# Nanobody design against a Flavobacteriaceae BRCT domain-containing protein

The target is a BRCT domain-containing protein from a Flavobacteriaceae bacterium, possibly a single domain of it.

Target sequence: MNTKESLQGKAIVISGVFEKYSRKELKAIIGEGGGKASSSISKNTSFILAGDKMGPNKKLKAEELNIEMIGEEEFIKKYI

Starting nanobody, numbered sequentially along the chain: QVQLQESGGGLVQAGGSLRLSCAASGTTSRFLEMGWYRQAPGKQREWVAGILLTVFTKYADFVKGRFTISRDNAKNTVFLQMNSLKPEDTAVYYCNRSSRLGGRGLGPWGKGTQVTVSS

Modelled complex:
């Protein structure tokens, strides 16, 4: 069977526009896996789920806090 | 291993209704996305409806509001409520997991359940 990483306990910021899932669907998927969708980036953010048109301010903050950014395709591969 | 068992098919007059069930045994954690598919004689299997978790649904255009996909809270059983049935809906119906709503079924496939709609 496929091995996937766990969302349990992860704090994830969703930013941008996605091709396969809506933001609402992504929030539900994260919650089902035991994670939490957060509205803002903090030191506690596990990673950012980044879509197209992510704003430059969030990108800058992620870089300042050394927070990993993953796209939708990698998120699906790793967690779904 | 995951096994899928479809049920609820039968013979019904045009305009009638049927409720299909799909029971999954084994691990259910891998069934975020489930779909119903159908195959008429001489045709390729086609997607009918899909559900993500328990609430997010999508339907093929030919459904036109006549069918409703749903799922129990434990996510072990997927249903297809089929109303206003037409002879064109005659097919073997299958459930399967999917990589996305509207996507191809991932297999393996069950035996399916026969739906026959008489005019």
């Amino acid at each position: 069977m496929n091995t996937k990483e766990s969302l349990q306990g992860k704090a994830i910021v969703i930013s941008g526009v996605f091709e396969k899932y809506s933001r609402k669907e992504l929030k539900a998927i994260i919650g089902e896996g035991g994670g939490k969708a957060s509205s803002s980036i903090s030191k506690n953010t596990s990673f950012i789920l980044a879509g197209d048109k992510m704003g430059p301010n969030k990108k800058l903050k992620a870089e300042e806090l050394n927070i990993e950014m993953i796209g939708e395709e990698e998120f699906i591969k790793k967690y779904i | 291993q995951v096994q899928l068992q479809e049920s609820g098919g039968g013979l019904v007059q045009a305009g009638g209704s049927l409720r299909l069930s799909c029971a999954a045994s084994g691990t259910t954690s891998r069934f975020l996305e489930m779909g119903w598919y159908r195959q008429a004689p001489g045709k390729q299997r086609e997607w009918v409806a899909g559900i993500l978790l328990t609430v997010f649904t999508k339907y093929a255009d030919f459904v036109k509001g006549r069918f409703t996909i749903s799922r129990d809270n434990a996510k072990n059983t997927v249903f297809l409520q089929m109303n206003s049935l037409k002879p064109e809906d005659t097919a073997v119906y299958y459930c399967n997991r999917s990589s996305r709503l509207g996507g191809r079924g991932l297999g393996p496939w069950g035996k399916g359940t026969q739906v026959t709609v008489s005019s």

All structures and outcomes here are computed, and none has been measured.

## Round 1: tryptophan in place of Glu33, arginine in place of Phe56

These swaps in CDR1 and CDR2 give a predicted loss against the starting design, which serves as the reference. Glu33 forms a salt bridge with target Lys20 and a hydrogen bond with target Tyr21, while Phe56 lies against the target helix at Lys24, Glu25 and Ala28. The variant cannot be placed reliably, and either swap could be responsible.

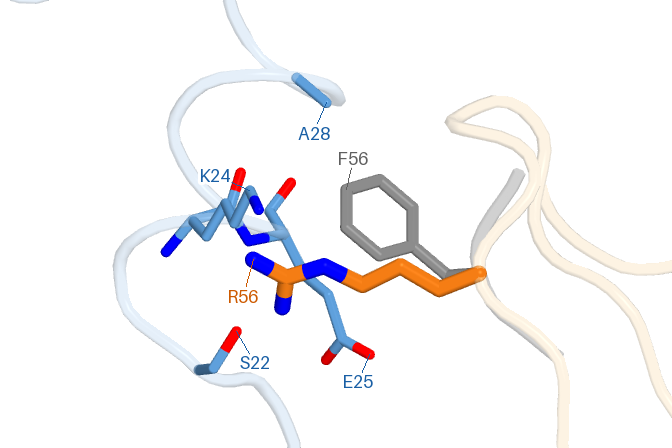
Arginine in place of Phe56, overlaid on the earlier pose near target Lys24, Glu25 and Ala28, with the old side chain gray, the new one orange and target residues blue. In every panel, a dashed line is a polar contact in that particular model; only those that persist from model to model count as bonds in the text.

## Round 2: glutamine in place of Leu32

This CDR1 swap makes no appreciable predicted difference, so the reference stays. Leucine touches target Ile29 and Ile80, whereas the polar glutamine holds no lasting contact. The pose shifts and the binder's Phe31 meets both isoleucines and target Glu32, which probably compensates.

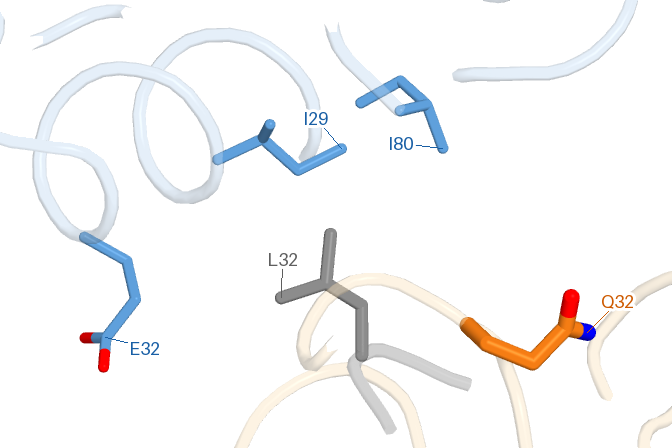
Glutamine in place of Leu32, with target Ile29, Glu32 and Ile80.

## Round 3: aspartate in place of Glu33, tyrosine in place of Phe56

The pair is computed to be unfavorable and leaves the pose uncertain. Both swaps are chemically modest. Aspartate may be too short to reach target Lys20 and Tyr21 as glutamate does, or the tyrosine hydroxyl may fit poorly against the target helix.

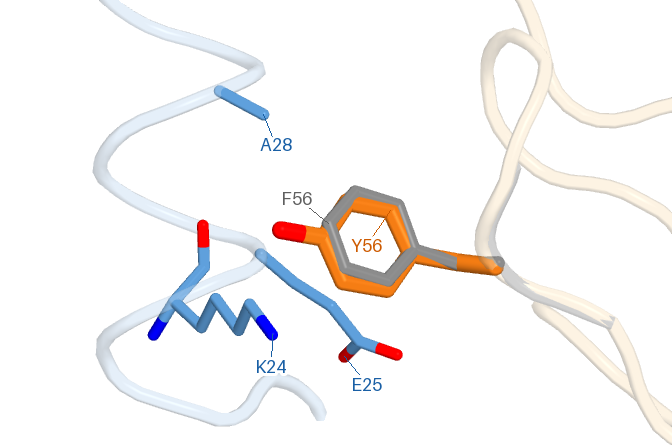
Tyrosine in place of Phe56, overlaid on the earlier pose beside target Lys24, Glu25 and Ala28.

## Round 4: isoleucine in place of Arg30, lysine in place of Leu53

A predicted loss follows, with no dependable pose. Arg30 in CDR1 has no stable contact in the reference, but Leu53 in CDR2 rests on target Ala28 and Glu32. Although lysine could pair with that glutamate, it may cover the alanine less well. The two effects cannot be separated.

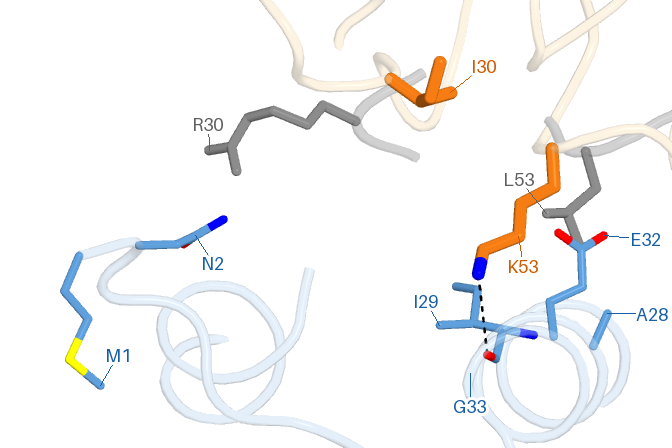
Isoleucine in place of Arg30 and lysine in place of Leu53, with target Ala28, Ile29, Glu32 and Gly33.

## Round 5: isoleucine in place of Leu52

On its own, this CDR2 swap is computed to be unfavorable. Leucine fits against target Tyr21, Glu25 and Ile29, while the isoleucine variant finds no reliable placement. The two residues are equally large and both hydrophobic, so branching next to the backbone is the likely problem.

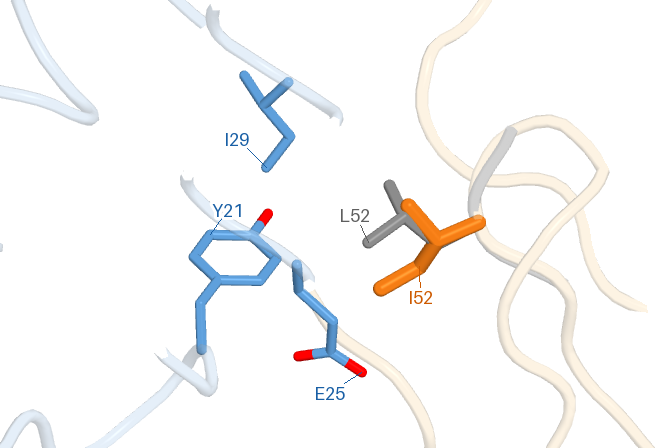
Isoleucine in place of Leu52, overlaid on the earlier pose with target Tyr21, Glu25 and Ile29.

## Round 6: histidine in place of Leu53, leucine in place of Arg100

Together these bring a predicted loss and an unresolved pose. Leu53's nonpolar side chain at target Ala28 and Glu32 becomes a polar ring, and CDR3 loses the arginine that lies along target Lys20. Either change could unsettle the interface.

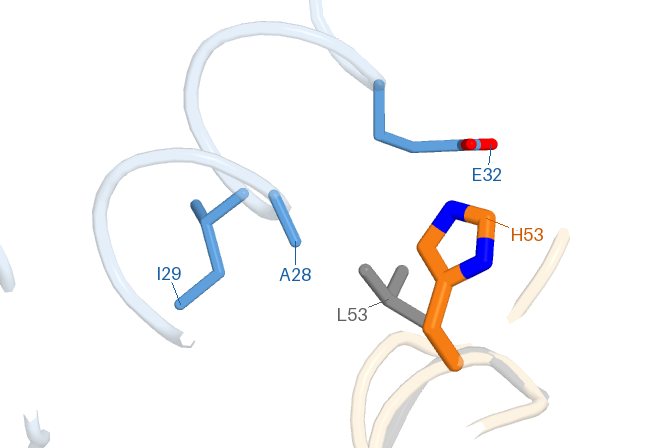
Histidine in place of Leu53, overlaid on the earlier pose near target Ala28, Ile29 and Glu32.

## Round 7: proline in place of Glu33

The result is a large predicted gain, and this design becomes the reference. Proline gives up the salt bridge to target Lys20 and the hydrogen bond to target Tyr21, but still rests against the tyrosine.

The pose shifts. The binder's Phe31 gains a backbone hydrogen bond to target Tyr21 and contact with target Ile29, and its Ser29 hydrogen-bonds to the backbone of target Ile80. Binder Ser99 loses its backbone hydrogen bond to target Lys20. Proline restricts backbone motion and may hold CDR1 in a better-fitting shape.

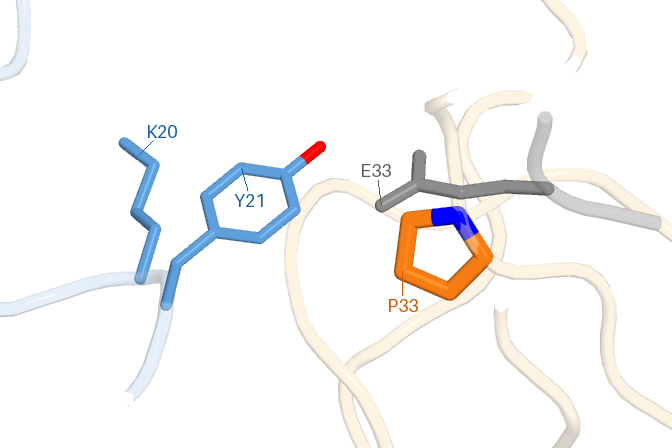
Proline in place of Glu33, with target Lys20 and Tyr21.

## Round 8: leucine in place of Phe31, valine in place of Leu52

This combination is computed to be strongly unfavorable and yields no trustworthy pose. In the reference, Phe31 covers target Ile29, Glu32 and Ile80, and Leu52 meets target Tyr21 and Glu25. Valine branches next to the backbone like the isoleucine of round 5, making it a suspect, though its effect is not isolated.

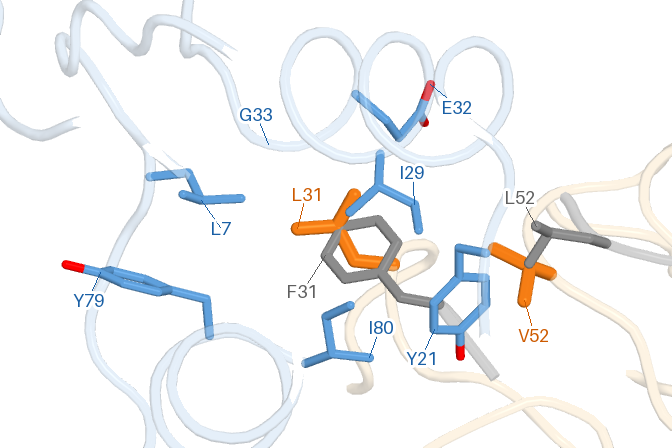
Leucine in place of Phe31 and valine in place of Leu52, with target Tyr21, Ile29, Glu32 and Ile80.

## Round 9: leucine in place of Phe31, glutamine in place of Leu32

These neighboring swaps produce a predicted gain, and both pass into the reference. Leu31 keeps contact with target Ile29 and Glu32 and adds Gly33, but lacks phenylalanine's contact with target Ile80 and backbone bond to Tyr21. Gln32 only grazes target Ile80, which Leu32 lay against, and binder Ser29 loses its bond to that residue.

Meanwhile, binder Arg30 settles against target Glu32 and binder Leu52 regains target Ile29. The nanobody appears to trade the target's C-terminus for a closer fit to its helix, although neither swap can be credited alone.

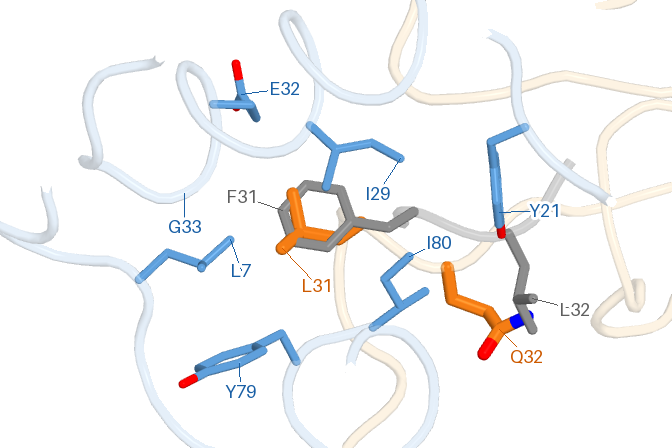
Leucine in place of Phe31 and glutamine in place of Leu32, with target Ile29, Glu32, Gly33 and Ile80.

## Round 10: tryptophan in place of Leu53, histidine in place of Ser99

A large predicted loss results, and the complex cannot be modelled with confidence. Tryptophan may be too bulky for leucine's spot on target Ala28 and Glu32. Histidine could also crowd target Lys20 and Tyr21, which Ser99 in CDR3 only brushes.

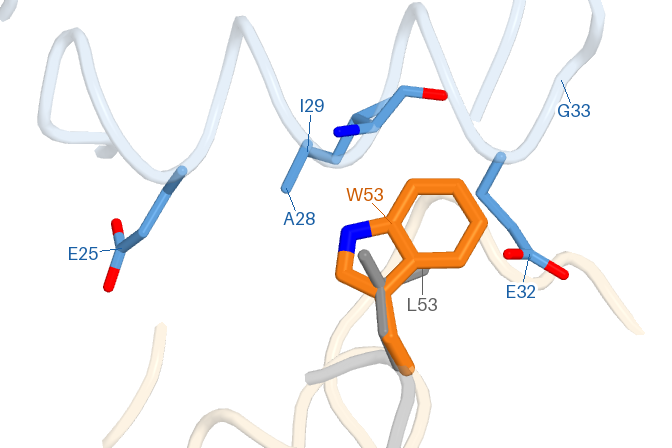
Tryptophan in place of Leu53, overlaid on the earlier pose near target Ala28, Ile29 and Glu32.

## Round 11: alanine in place of Arg30

This single swap is computed to be unfavorable. Arg30 now lies along target Glu32, forming a salt bridge with its side chain and a hydrogen bond with its backbone. Alanine retains none of this, suggesting that the position needs arginine's reach and positive charge in the current pose.

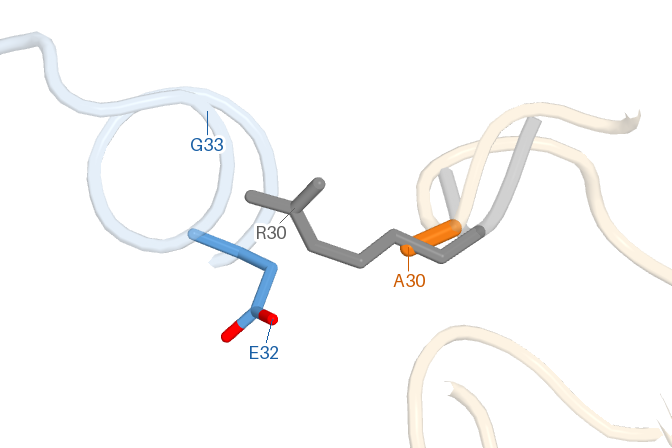
Alanine in place of Arg30, with target Glu32 and Gly33.

## Round 12: aspartate in place of Ser99, alanine in place of Gly105

The two CDR3 swaps give a predicted gain and are carried into the reference. Where serine made only glancing contact, aspartate forms a salt bridge with target Lys20. Binder Arg100 also ends up close to that lysine's like charge, which the acid may offset. Position 105 has no persistent target contact before or after, so the bridge is the likelier cause, but an effect of alanine on loop shape remains possible.

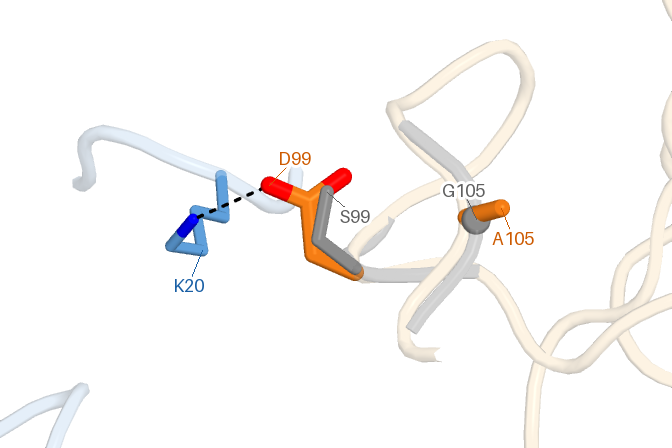
Aspartate in place of Ser99 and alanine in place of Gly105, with target Lys20.

## Round 13: serine in place of Leu31, isoleucine in place of Leu53

The predicted loss is large, and no credible pose emerges. Both leucines lie on the target helix, Leu31 at Ile29, Glu32 and Gly33, and Leu53 at Ala28 and Glu32. Serine removes nonpolar surface and isoleucine changes its shape, so either could spoil the fit.

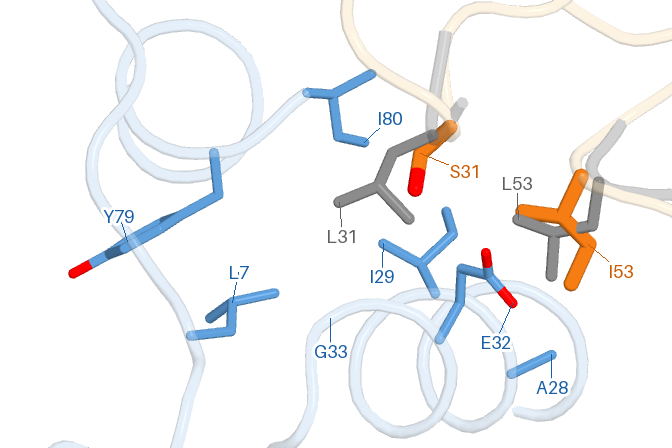
Serine in place of Leu31 and isoleucine in place of Leu53, with target Ala28, Ile29, Glu32 and Gly33.

## Round 14: glutamine in place of Asp99, aspartate in place of Arg100

This pair is computed to be unfavorable. Gln99 exchanges the salt bridge with target Lys20 for a backbone hydrogen bond to target Tyr21. Asp100 touches both residues but forms no bridge, and arginine's hydrogen bond to the backbone of target Glu19 is gone. Those losses apparently outweigh removing the like charge beside the lysine.

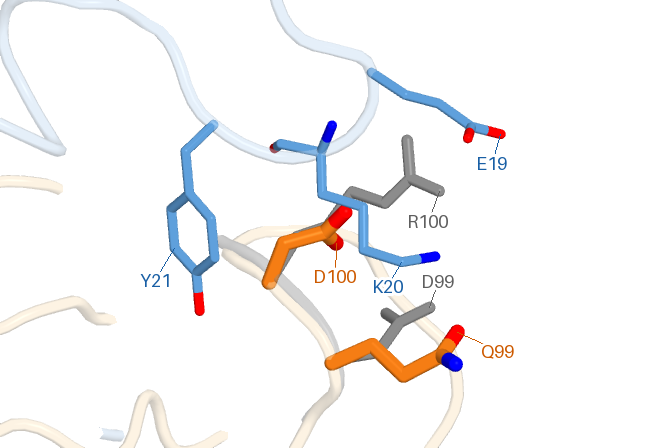
Glutamine in place of Asp99 and aspartate in place of Arg100, with target Glu19, Lys20 and Tyr21.

## Round 15: methionine in place of Leu53, glutamate in place of Asp99

These swaps lead to a large predicted loss. Met53 keeps leucine's contacts and adds target Ile29, while Glu99 keeps the bridge to target Lys20 and adds a backbone hydrogen bond to target Tyr21. Binder Thr27 reaches target Asn2, and binder Leu31 leaves target Gly33. The contacts do not explain a drop this large.

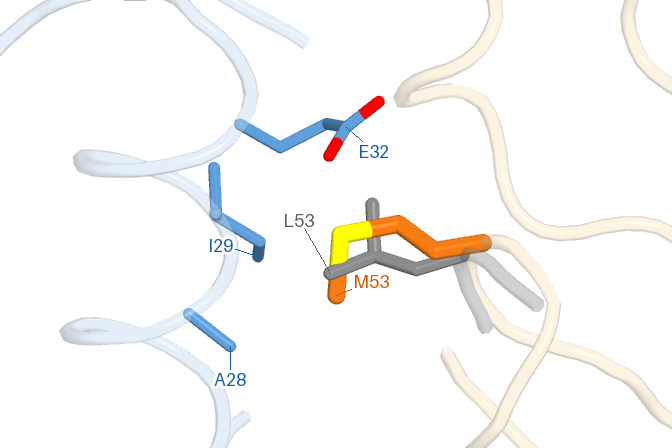
Methionine in place of Leu53, with target Ala28, Ile29 and Glu32.

## Round 16: isoleucine in place of Arg100

Even alone, the swap is computed to be strongly unfavorable. Isoleucine lies against target Lys20 and Tyr21 and removes the like charge, but the hydrogen bond to the backbone of target Glu19 disappears. As in round 14, that bond seems worth more than the repulsion costs.

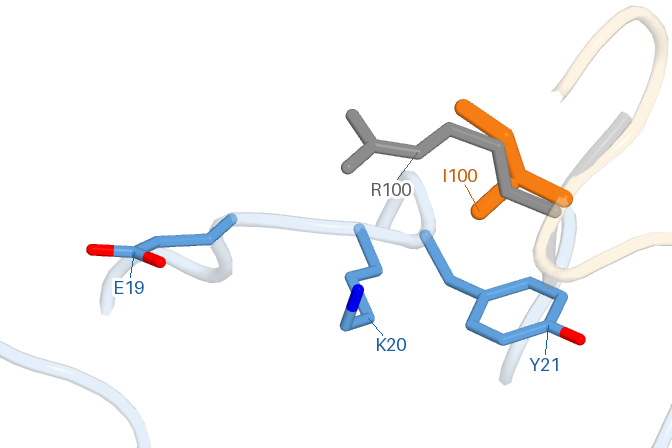
Isoleucine in place of Arg100, with target Glu19, Lys20 and Tyr21.

## Round 17: threonine in place of Leu52, leucine in place of Phe56

Changing both CDR2 residues gives a large predicted loss and an uncertain pose. Threonine is another residue branched next to the backbone, and probably fills the space at target Tyr21, Glu25 and Ile29 poorly. Leucine also offers less surface than phenylalanine to target Lys24, Glu25 and Ala28.

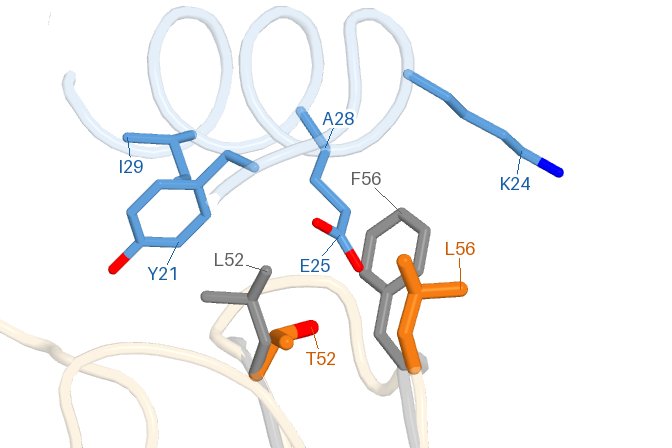
Threonine in place of Leu52 and leucine in place of Phe56, overlaid on the earlier pose with target Tyr21, Lys24, Glu25, Ala28 and Ile29.

## Round 18: glutamate in place of Pro33, glutamate in place of Asp99

The pair is computed to be strongly unfavorable. Glu33 loses proline's contact with target Tyr21 without recovering its original bonds, while Glu99 still bridges to target Lys20. Binder Arg100 moves to target Tyr21 and a salt bridge with Glu25, and binder Leu31 slips off target Gly33. Losing proline is a plausible cause, though Glu99 also features in round 15's loss.

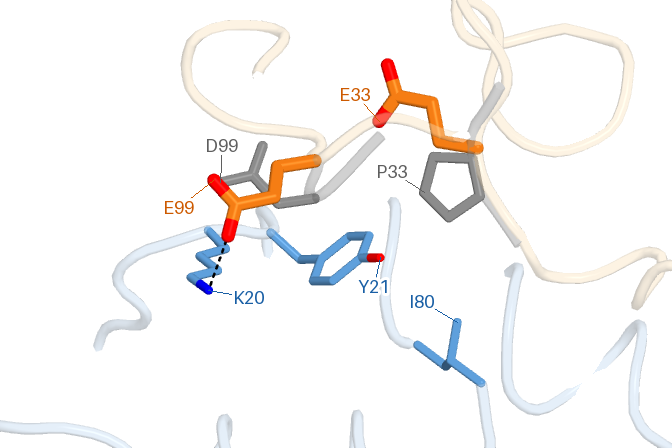
Glutamate in place of both Pro33 and Asp99, with target Lys20, Tyr21 and Ile80.

## Round 19: glutamate in place of Pro33, serine in place of Leu101

The outcome is a large predicted loss. In CDR3, Ser101 touches target Lys20, whereas leucine only skimmed target Glu25. Glu33 again finds no lasting partner, and binder Arg100 and Leu31 change contacts as in round 18. The repeated pattern points to the removal of proline.

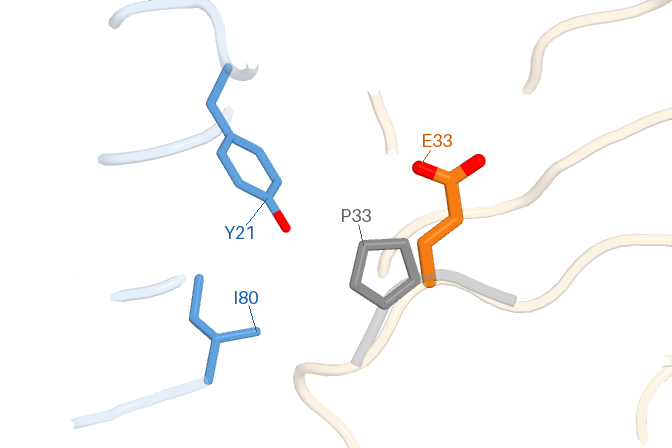
Glutamate in place of Pro33, with target Tyr21 and Ile80.

## The final design

The best design is that of round 12, which carries Leu31, Gln32, Pro33, Asp99 and Ala105. It shows a large predicted gain over the start, and its interface is modelled with confidence.

Final sequence: QVQLQESGGGLVQAGGSLRLSCAASGTTSRLQPMGWYRQAPGKQREWVAGILLTVFTKYADFVKGRFTISRDNAKNTVFLQMNSLKPEDTAVYYCNRSDRLGGRALGPWGKGTQVTVSS

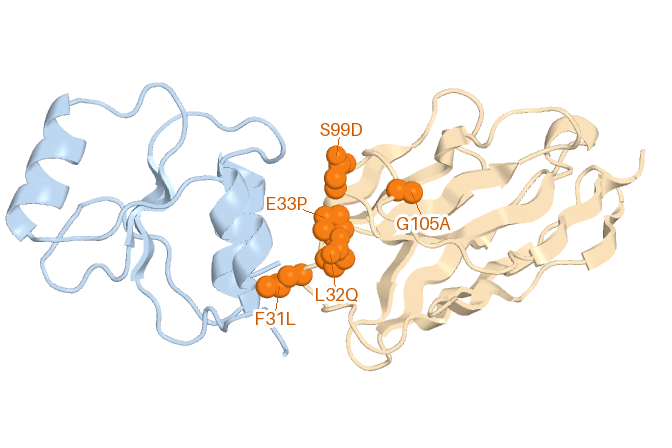
The final complex, with the target pale blue, the nanobody pale orange and side chains that differ from the start as orange spheres.

## What the predictions favor

Along the target helix from Lys24 to Gly33, the predictions favor closely fitted hydrophobic side chains: binder Leu31, Leu52, Leu53 and Phe56. Shape matters at position 52, where even isoleucine is unfavorable. Every replacement at 53 or 56 accompanies a loss, though always alongside another swap. Binder Arg30 supplies a long, positive partner for target Glu32, while position 32 tolerates polar glutamine.

At the target loop from Glu19 to Tyr21, the preferred set is binder Pro33 against Tyr21, Asp99 paired with Lys20, and Arg100 bonded to the Glu19 backbone.

The changes to avoid are glutamate at 33, side chains branched next to the backbone at 52, and removal of either arginine. Glutamate at 99 is also suspect, even though it keeps the salt bridge.